# Editing a minibinder against a DUF4352 domain-containing protein

The target was a DUF4352 domain-containing protein from Actinomycetota.

Target sequence: MFTRTSHKVTAALTATLLALALSACGGGTEADTTTAAEGEALVNAVEEEAQAKGAFDTAVVTPDKNSFTVTSPAKFTPGKFAAGQLPGQINQRFNITVSNGSAADLDLATLIIKGTTTAGACVDIFDGDAKMDGAPQTPLAAGASISFAWGISCPGAPGDELTVVLTNNAVNVVEATGKLA

Starting binder sequence: MDERVKRRARRIRRAFEDYGYKVRIGIEPDVEDDEPVYYLDIYLMDENGNLVYSYGYRFYKSN

Predicted structure:
């Protein structure tokens, strides 16, 4: 790349050193890519790719020694004061367990589950009476573990394929495929 | 107002917006069985602004 973007000025590169580039006029330049700009915007794409994999009910350990487990989908009936369930869709519950094996607090506030079936994307369910309130908002201390519930409303029917991706800090950590319950 | 409930509302808004709705959320503090709660009145609208569905999500401060 792509590459290429922010870049501390290699301060060393005074203009003089690119002299050769200029002389090469002549050829119109087709859109070949110089390296400019290696996007760093590049973004930490590497981080986004490093952790995708896993299966339901199986701990995925990240390089930071954190562990994430998503249970197999189960039927769920939202309570009267829940939100997210949509007409004509079916509701699924997961339990998520996170263990912090690192030496620092682990921020889970950006943790999300995204579910997709062959019929389309799922939407989150929130149900305070069932303690289903999305990601924990208090950092998980080094050495500690936490378990919490997550709900989604999905298009489709029981037995349809469901793929779930758990993402934390913009990194896909768990990707599991199973069946709508 | 508790910062946690504001974060929760932003997350809910984002989740439904990512699903394709326009979203409006009102937050009302209350008490349920001597426990402090918030009720989040959530309105989901289609791209034309028509109400599609609404919820009264109860969020316990102790959760």
């Amino acid at each position: 790349m792509f590459t290429r973007t922010s870049h501390k000025v290699t301060a060393a590169l005074t203009a003089t050193l690119l002299a050769l580039a200029l002389s090469a006029c002549g050829g119109g330049t087709e859109a070949d890519t110089t390296t400019a700009a290696e996007g760093e915007a590049l973004v930490n794409a590497v981080e986004e790719e490093a952790q995708a994999k896993g299966a339901f009910d199986t701990a995925v350990v990240t390089p930071d020694k954190n562990s994430f487990t998503v249970t197999s989908p189960a039927k769920f009936t939202p309570g009267k004061f829940a939100a997210g369930q949509l007409p004509g869709q079916i509701n699924q519950r997961f339990n998520i367990t996170v263990s912090n094996g690192s030496a620092a607090d682990l921020d889970l506030a950006t943790l999300i589950i995204k579910g997709t079936t062959t019929a389309g994307a799922c939407v989150d369910i929130f149900d305070g009476d069932a303690k289903m309130d999305g990601a924990p908002q208090t950092p998980l201390a080094a050495g500690a573990s936490i378990s919490f519930a997550w709900g989604i409303s999905c298009p489709g029917a029981p037995g349809d394929e469901l793929t779930v991706v758990l993402t934390n800090n913009a990194v896909n950590v768990v990707e599991a495929t199973g069946k709508l319950a | 107002m508790d910062e946690r409930v504001k974060r929760r509302a932003r997350r809910i808004r984002r989740a439904f917006e990512d699903y394709g709705y326009k979203v409006r959320i009102g937050i009302e503090p209350d008490v349920e069985d001597d426990e402090p709660v918030y009720y989040l009145d959530i309105y989901l609208m289609d791209e034309n602004g028509n109400l599609v569905y609404s919820y009264g999500y109860r969020f316990y401060k102790s959760n």

All structures and outcomes described here were computed from a structural model and have not been checked by experiment.

## Mutant 1: Y19->L

In the binder's helix, Y19 lay against target L86, A121, C122 and V123, and hydrogen-bonded to target Q89 and the backbone of A121. After Y19->L, the binder was predicted to bind far more loosely, so the starting design remained the running best.

The mutant could not be placed reliably on the target, leaving its contacts unknown. Leucine is shorter than tyrosine and has no hydroxyl, so it probably could neither cover the same surface nor anchor the helix through hydrogen bonds.

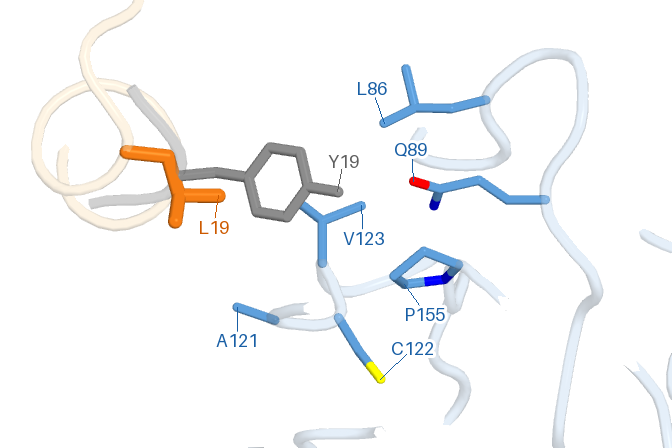
Y19->L laid onto the earlier pose near target L86, Q89, A121, C122 and V123, with the old side chain gray, the new one orange and target residues blue. Here and below, any dashes link polar atoms that lie close in one sampled model; only those that persist from model to model count as bonds in the text.

## Mutant 2: R8->Y and Y53->V

The binder's helix residue R8 touched target F126 and D133 and hydrogen-bonded to the D133 backbone. Binder Y53, in strand 3, rested on target P87. The predicted effect of R8->Y with Y53->V was a large loss of target engagement, and neither edit was kept.

The binder adopted a different pose, in which neither new residue held a consistent contact. A rigid ring may have suited position 8 poorly, or valine may have been too short to reach the proline; the pair could not distinguish these explanations.

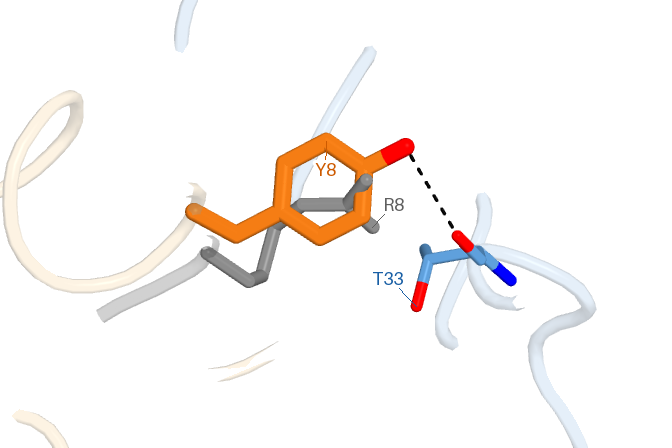
R8->Y, with the old binder laid onto the new pose and target T33 drawn.

## Mutant 3: Y55->F

Binder Y55, in strand 3, lay along target A83, G84 and Q85 and hydrogen-bonded to the Q85 backbone. With Y55->F, the binder outperformed the running best in the prediction, and the edit was carried forward.

Phenylalanine covered the same loop without the hydrogen bond. The pose shifted, bringing binder A15 against target F126 and binder F16 against target A83 and F126, while binder Y57 left A83. The gain may have come from this added nonpolar contact more than from any fault in the hydroxyl itself.

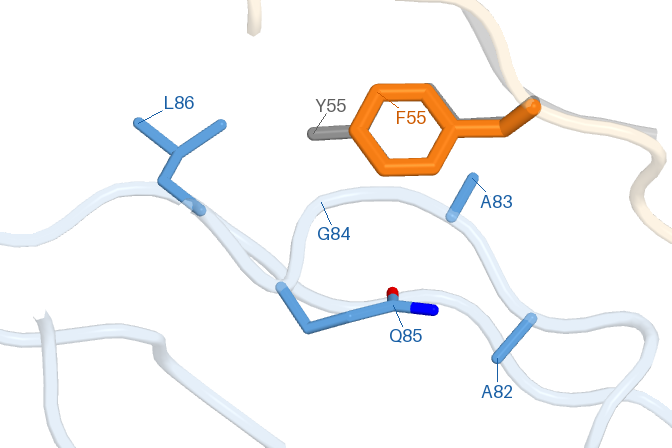
Y55->F beside target A82, A83, G84, Q85 and L86.

## Mutant 4: R11->Q

In the running best, the binder's helix residue R11 formed a salt bridge with target D124. After R11->Q, the binder was expected to bind about as before, and the edit was not retained.

Glutamine instead hydrogen-bonded to the backbone of target A109. The new bond may have offset the lost charge pair, or the salt bridge may have contributed little.

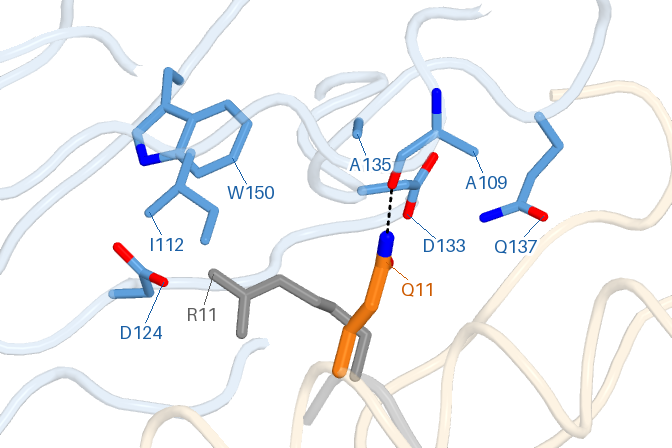
R11->Q among target residues including A109, D124, D133 and W150.

## Mutant 5: R8->Q and G56->L

Binder R8 now touched target D133 and hydrogen-bonded to the backbones of D133 and A135. Binder G56, in strand 3, only grazed target K80, F81 and A82. Together, R8->Q and G56->L improved modelled target engagement, and both entered the running best.

Q8 kept the contact and backbone bond with target D133, while L56 settled against target F81. Elsewhere, the backbone of binder R4 gained a hydrogen bond to target Q137, and binder R11 bonded to the target backbone at D133 and A135. Leucine plausibly supplied nonpolar surface that glycine lacked, and glutamine may have made room for R11, but neither edit was tested alone.

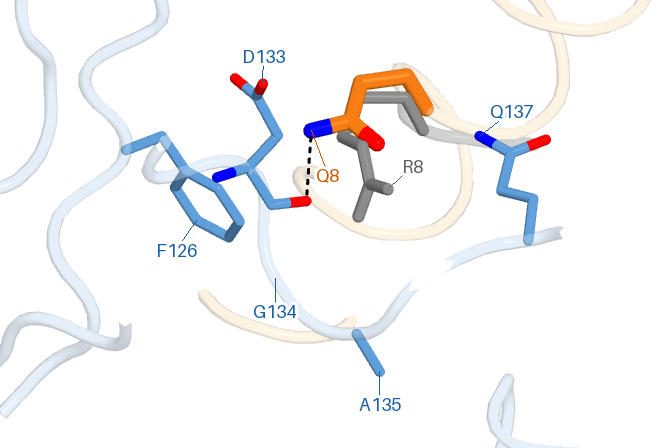
R8->Q near target F126, D133, G134, A135 and Q137.

## Mutant 6: R4->T and I12->M

In the binder's helix, R4 bonded through its backbone to target Q137, and I12 touched target F126. With R4->T and I12->M, the binder was predicted to perform like the running best, which stayed unchanged.

Both interactions survived. A backbone hydrogen bond need not depend on the side chain, and methionine apparently offered the target's ring much the same nonpolar surface as isoleucine.

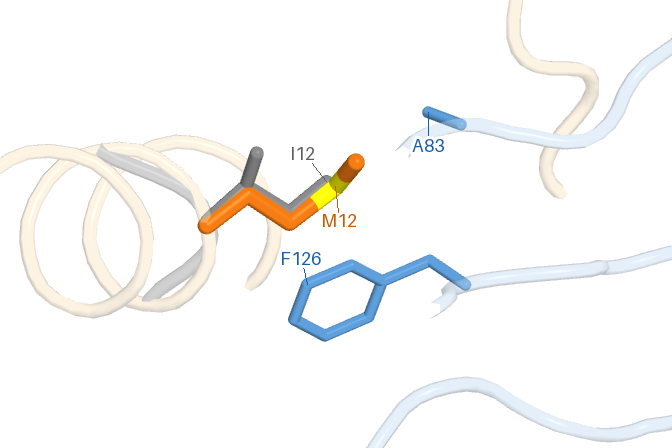
I12->M near target A83 and F126, with the old binder laid onto the new pose.

## Mutant 7: Y21->W

Y21, in a binder loop, made only glancing contact with target L86. After Y21->W, predicted binding was about the same, and tyrosine was retained.

The larger ring reached target L86 and V123. However, binder Y19 lost its contact with L86 and exchanged its hydrogen bond to the target backbone at A121 for one at C122, while binder A15 lost target D124. Tryptophan seemed to redistribute contact without a net benefit.

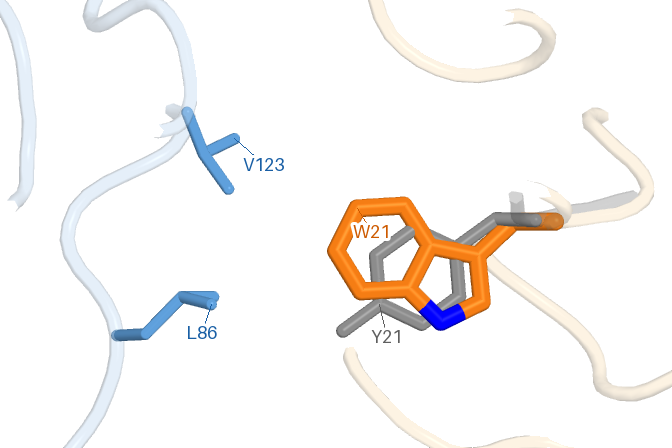
Y21->W beside target L86 and V123.

## Mutant 8: R58->I

Binder R58, in strand 3, made backbone-to-backbone hydrogen bonds with target F81 and G128, lay against F81, and formed a salt bridge with target D129. The computed effect of R58->I was reduced target engagement, so arginine stayed.

Isoleucine touched target F81 and G128, but the salt bridge and backbone bonds disappeared. As the pose shifted, binder R4 and R7 lost target Q137, while binder R11, E32 and Y57 gained contacts with target Q137, F81 and G128, respectively. These additions probably could not replace the polar interactions that had aligned the strand.

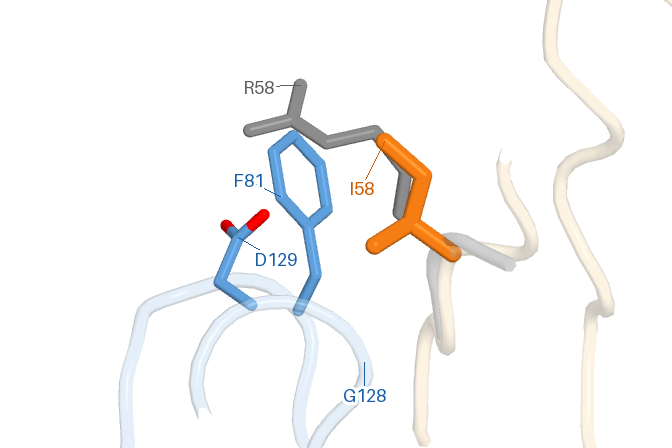
R58->I near target F81, G128 and D129, with the old binder laid onto the new pose.

## Mutant 9: Y21->I and Y53->E

Binder Y21 brushed target L86, while binder Y53 covered target L86 and P87. With Y21->I and Y53->E, the binder fell far below the running best in the prediction, and both edits were discarded.

In a different pose, I21 only skimmed target L13 and L17, and E53 found no lasting partner. A charged glutamate would be costly to bury against leucine and proline, making it a plausible cause, although the edit at position 21 may also have contributed.

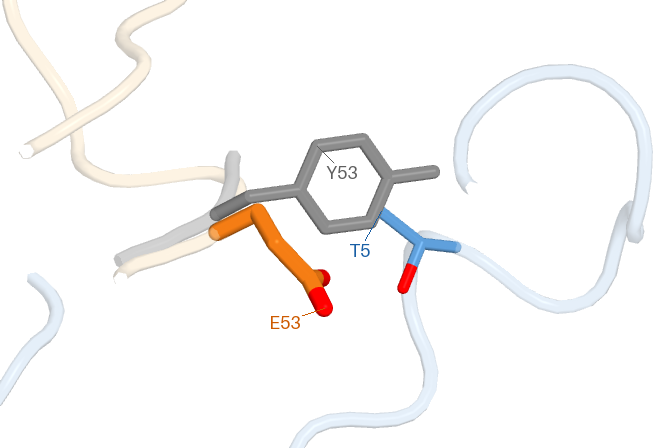
Y53->E, with the old binder laid onto the new pose and target T5 drawn.

## Mutant 10: Y53->I

Binder Y53, which rested on target L86 and P87, was next changed alone. After Y53->I, the binder was expected to bind much as before, and the running best stood.

The pose shifted, and isoleucine kept the contact with target P87 but not L86. An aromatic ring therefore appeared dispensable here, at least when a sizeable nonpolar side chain replaced it.

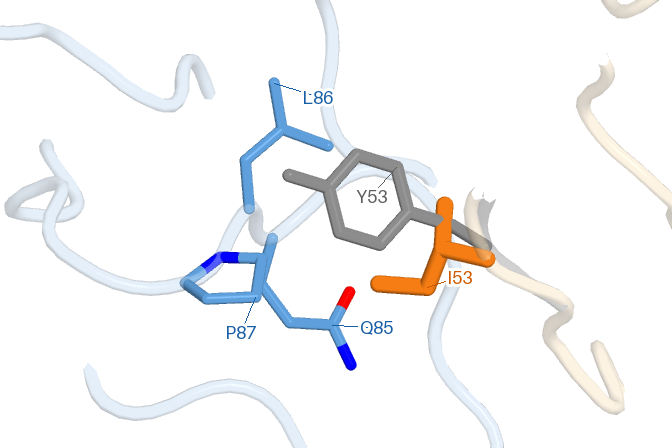
Y53->I near target Q85, L86 and P87, with the old binder laid onto the new pose.

## Mutant 11: L56->F

Binder L56 leaned against target F81. L56->F left modelled target engagement comparable to that of the running best and was not adopted.

Phenylalanine met the same target ring. Leucine probably already provided the useful nonpolar contact, leaving little for an aromatic pairing to add.

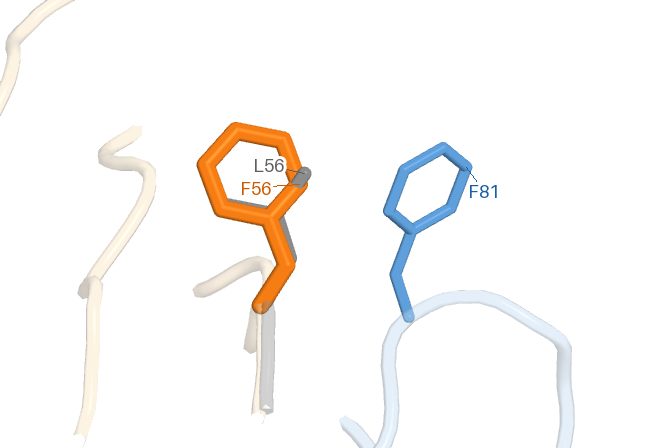
L56->F beside target F81.

## Mutant 12: I42->L

I42, in the binder's strand 2, scarcely reached target A83. With I42->L, the binder was predicted to match the running best, and isoleucine remained.

Leucine made equally marginal contact. Exchanging similar nonpolar side chains presumably changed little of what the target encountered.

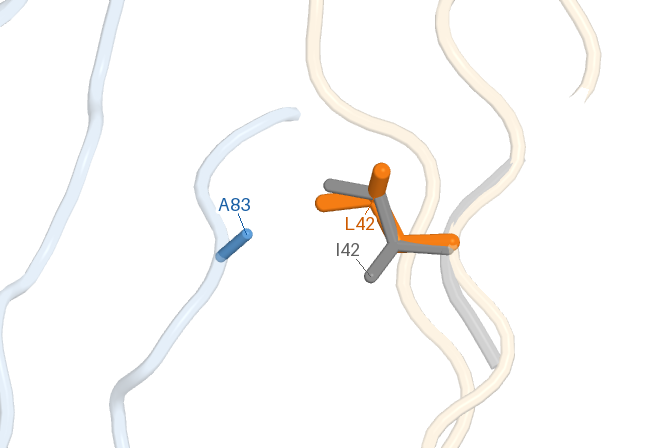
I42->L near target A83.

## Mutant 13: F55->Y

Binder F55 lay along target A83, G84 and Q85. After F55->Y, which restored the starting residue, predicted binding was about unchanged, and phenylalanine stayed.

Tyrosine kept those contacts and regained the hydrogen bond to the target's Q85 backbone. Reversing the edit of mutant 3 thus did not reverse its benefit. The binder now carried Q8 and L56, so the earlier preference may have depended on its surroundings; the contacts alone did not explain the difference.

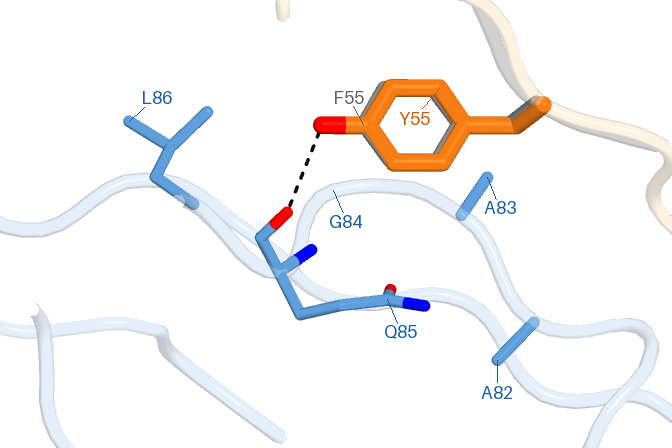
F55->Y beside target A82, A83, G84, Q85 and L86.

## Mutant 14: F55->E and R58->M

Binder F55 covered the target loop from A83 to Q85, while binder R58 engaged target F81, G128 and D129. F55->E with R58->M sharply reduced predicted target engagement, and neither edit was carried forward.

No dependable bound arrangement emerged. Glutamate replaced a flat ring with a charge, and methionine could not form the salt bridge, so both anchors may have failed. Their separate shares of the loss were unknown.

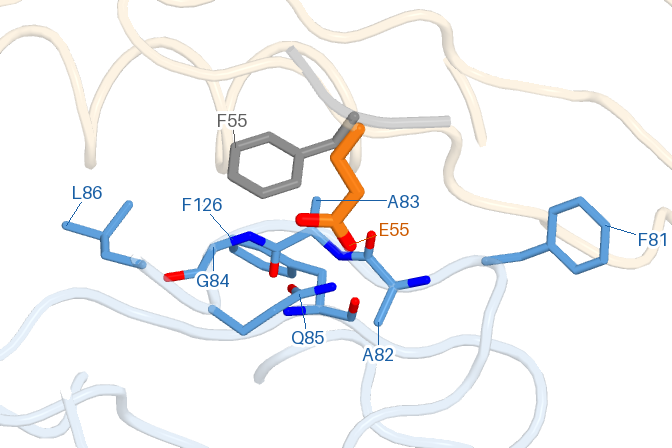
F55->E laid onto the earlier pose, with target F81 through L86 and F126 drawn.

## Mutant 15: F55->Y and N63->Q

Binder F55 touched target A83, G84 and Q85. The binder's terminal loop residue, N63, touched target K131 and hydrogen-bonded to target D133 and the G128 backbone. With F55->Y and N63->Q, the binder's computed performance resembled that of the running best, and neither edit was kept.

Tyrosine again added its bond to the target's Q85 backbone. Glutamine preserved the interactions with target G128 and K131 but lost the bond to D133. Since F55->Y alone had been neutral, that lost bond probably mattered little.

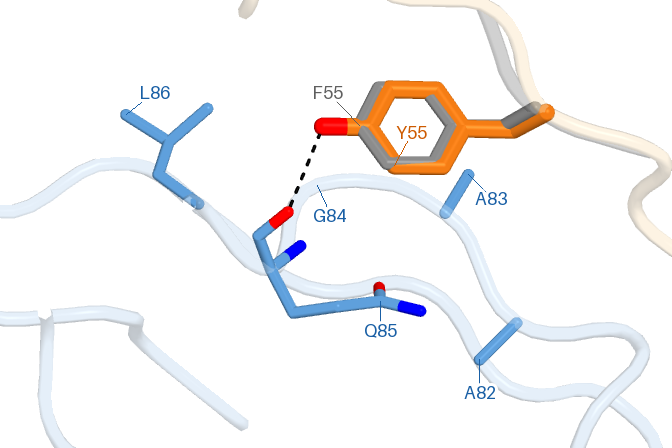
F55->Y in the double mutant, beside target A82 through L86.

## Mutant 16: Y53->H and R58->L

Binder Y53 rested on target L86 and P87, and binder R58 joined strand 3 to target F81, G128 and D129. After Y53->H and R58->L, the binder was predicted to bind more loosely, and both edits were dropped.

Histidine preserved the contacts of tyrosine. Leucine touched only target F81, without the salt bridge or backbone bonds, and binder F59 lost target D133. The resemblance to R58->I suggested position 58 as the main cause, although a cost from histidine could not be excluded.

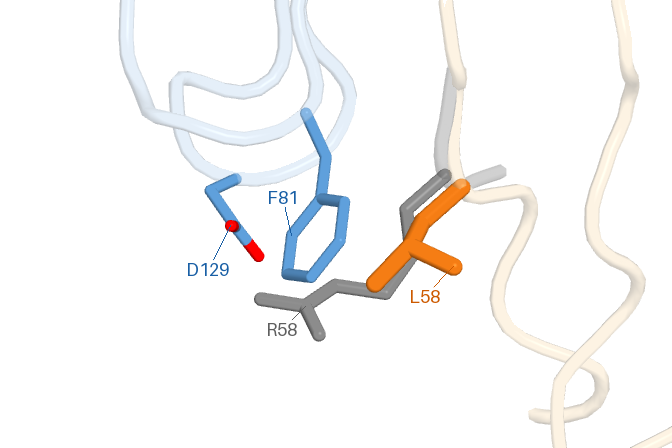
R58->L near target F81 and D129.

## The final design

The best design overall was mutant 5, carrying R8->Q, Y55->F and G56->L. It was predicted to bind far better than the starting design, and its interface was modelled with confidence.

Final binder sequence: MDERVKRQARRIRRAFEDYGYKVRIGIEPDVEDDEPVYYLDIYLMDENGNLVYSFLYRFYKSN

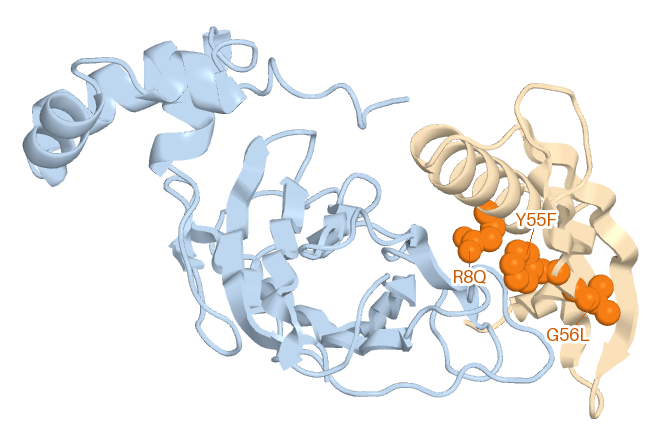
The final complex, with the target pale blue, the binder pale orange and the side chains from R8->Q, Y55->F and G56->L as orange spheres.

## What this target wants from a binder

The predictions favored nonpolar cover over target F81, A83 to P87, V123 and F126, combined with polar bonds around target G128, D129, D133 and Q137.

In the binder's helix, they favored tyrosine at 19, which offered both a broad ring and a hydroxyl. Position 12 accepted either isoleucine or methionine against target F126, alongside binder A15 and F16. Flexible hydrogen-bond donors suited positions 8 and 11.

In strand 3, the predictions favored arginine at 58, paired with target D129, and an aromatic ring at 55, where phenylalanine and tyrosine were ultimately comparable. Leucine or phenylalanine served at 56 against target F81, and tyrosine or isoleucine at 53 against target P87. Binder Y57, F59 and Y60 also lined the interface but were never varied.

The changes to avoid were leucine at 19 and nonpolar replacements for R58. Glutamate at 53 or 55 and the pairing of R8->Y with Y53->V also looked unfavorable, although that evidence came only from double mutants. Larger rings at 21 or 56 and conservative swaps at 42 or 63 brought no predicted gain.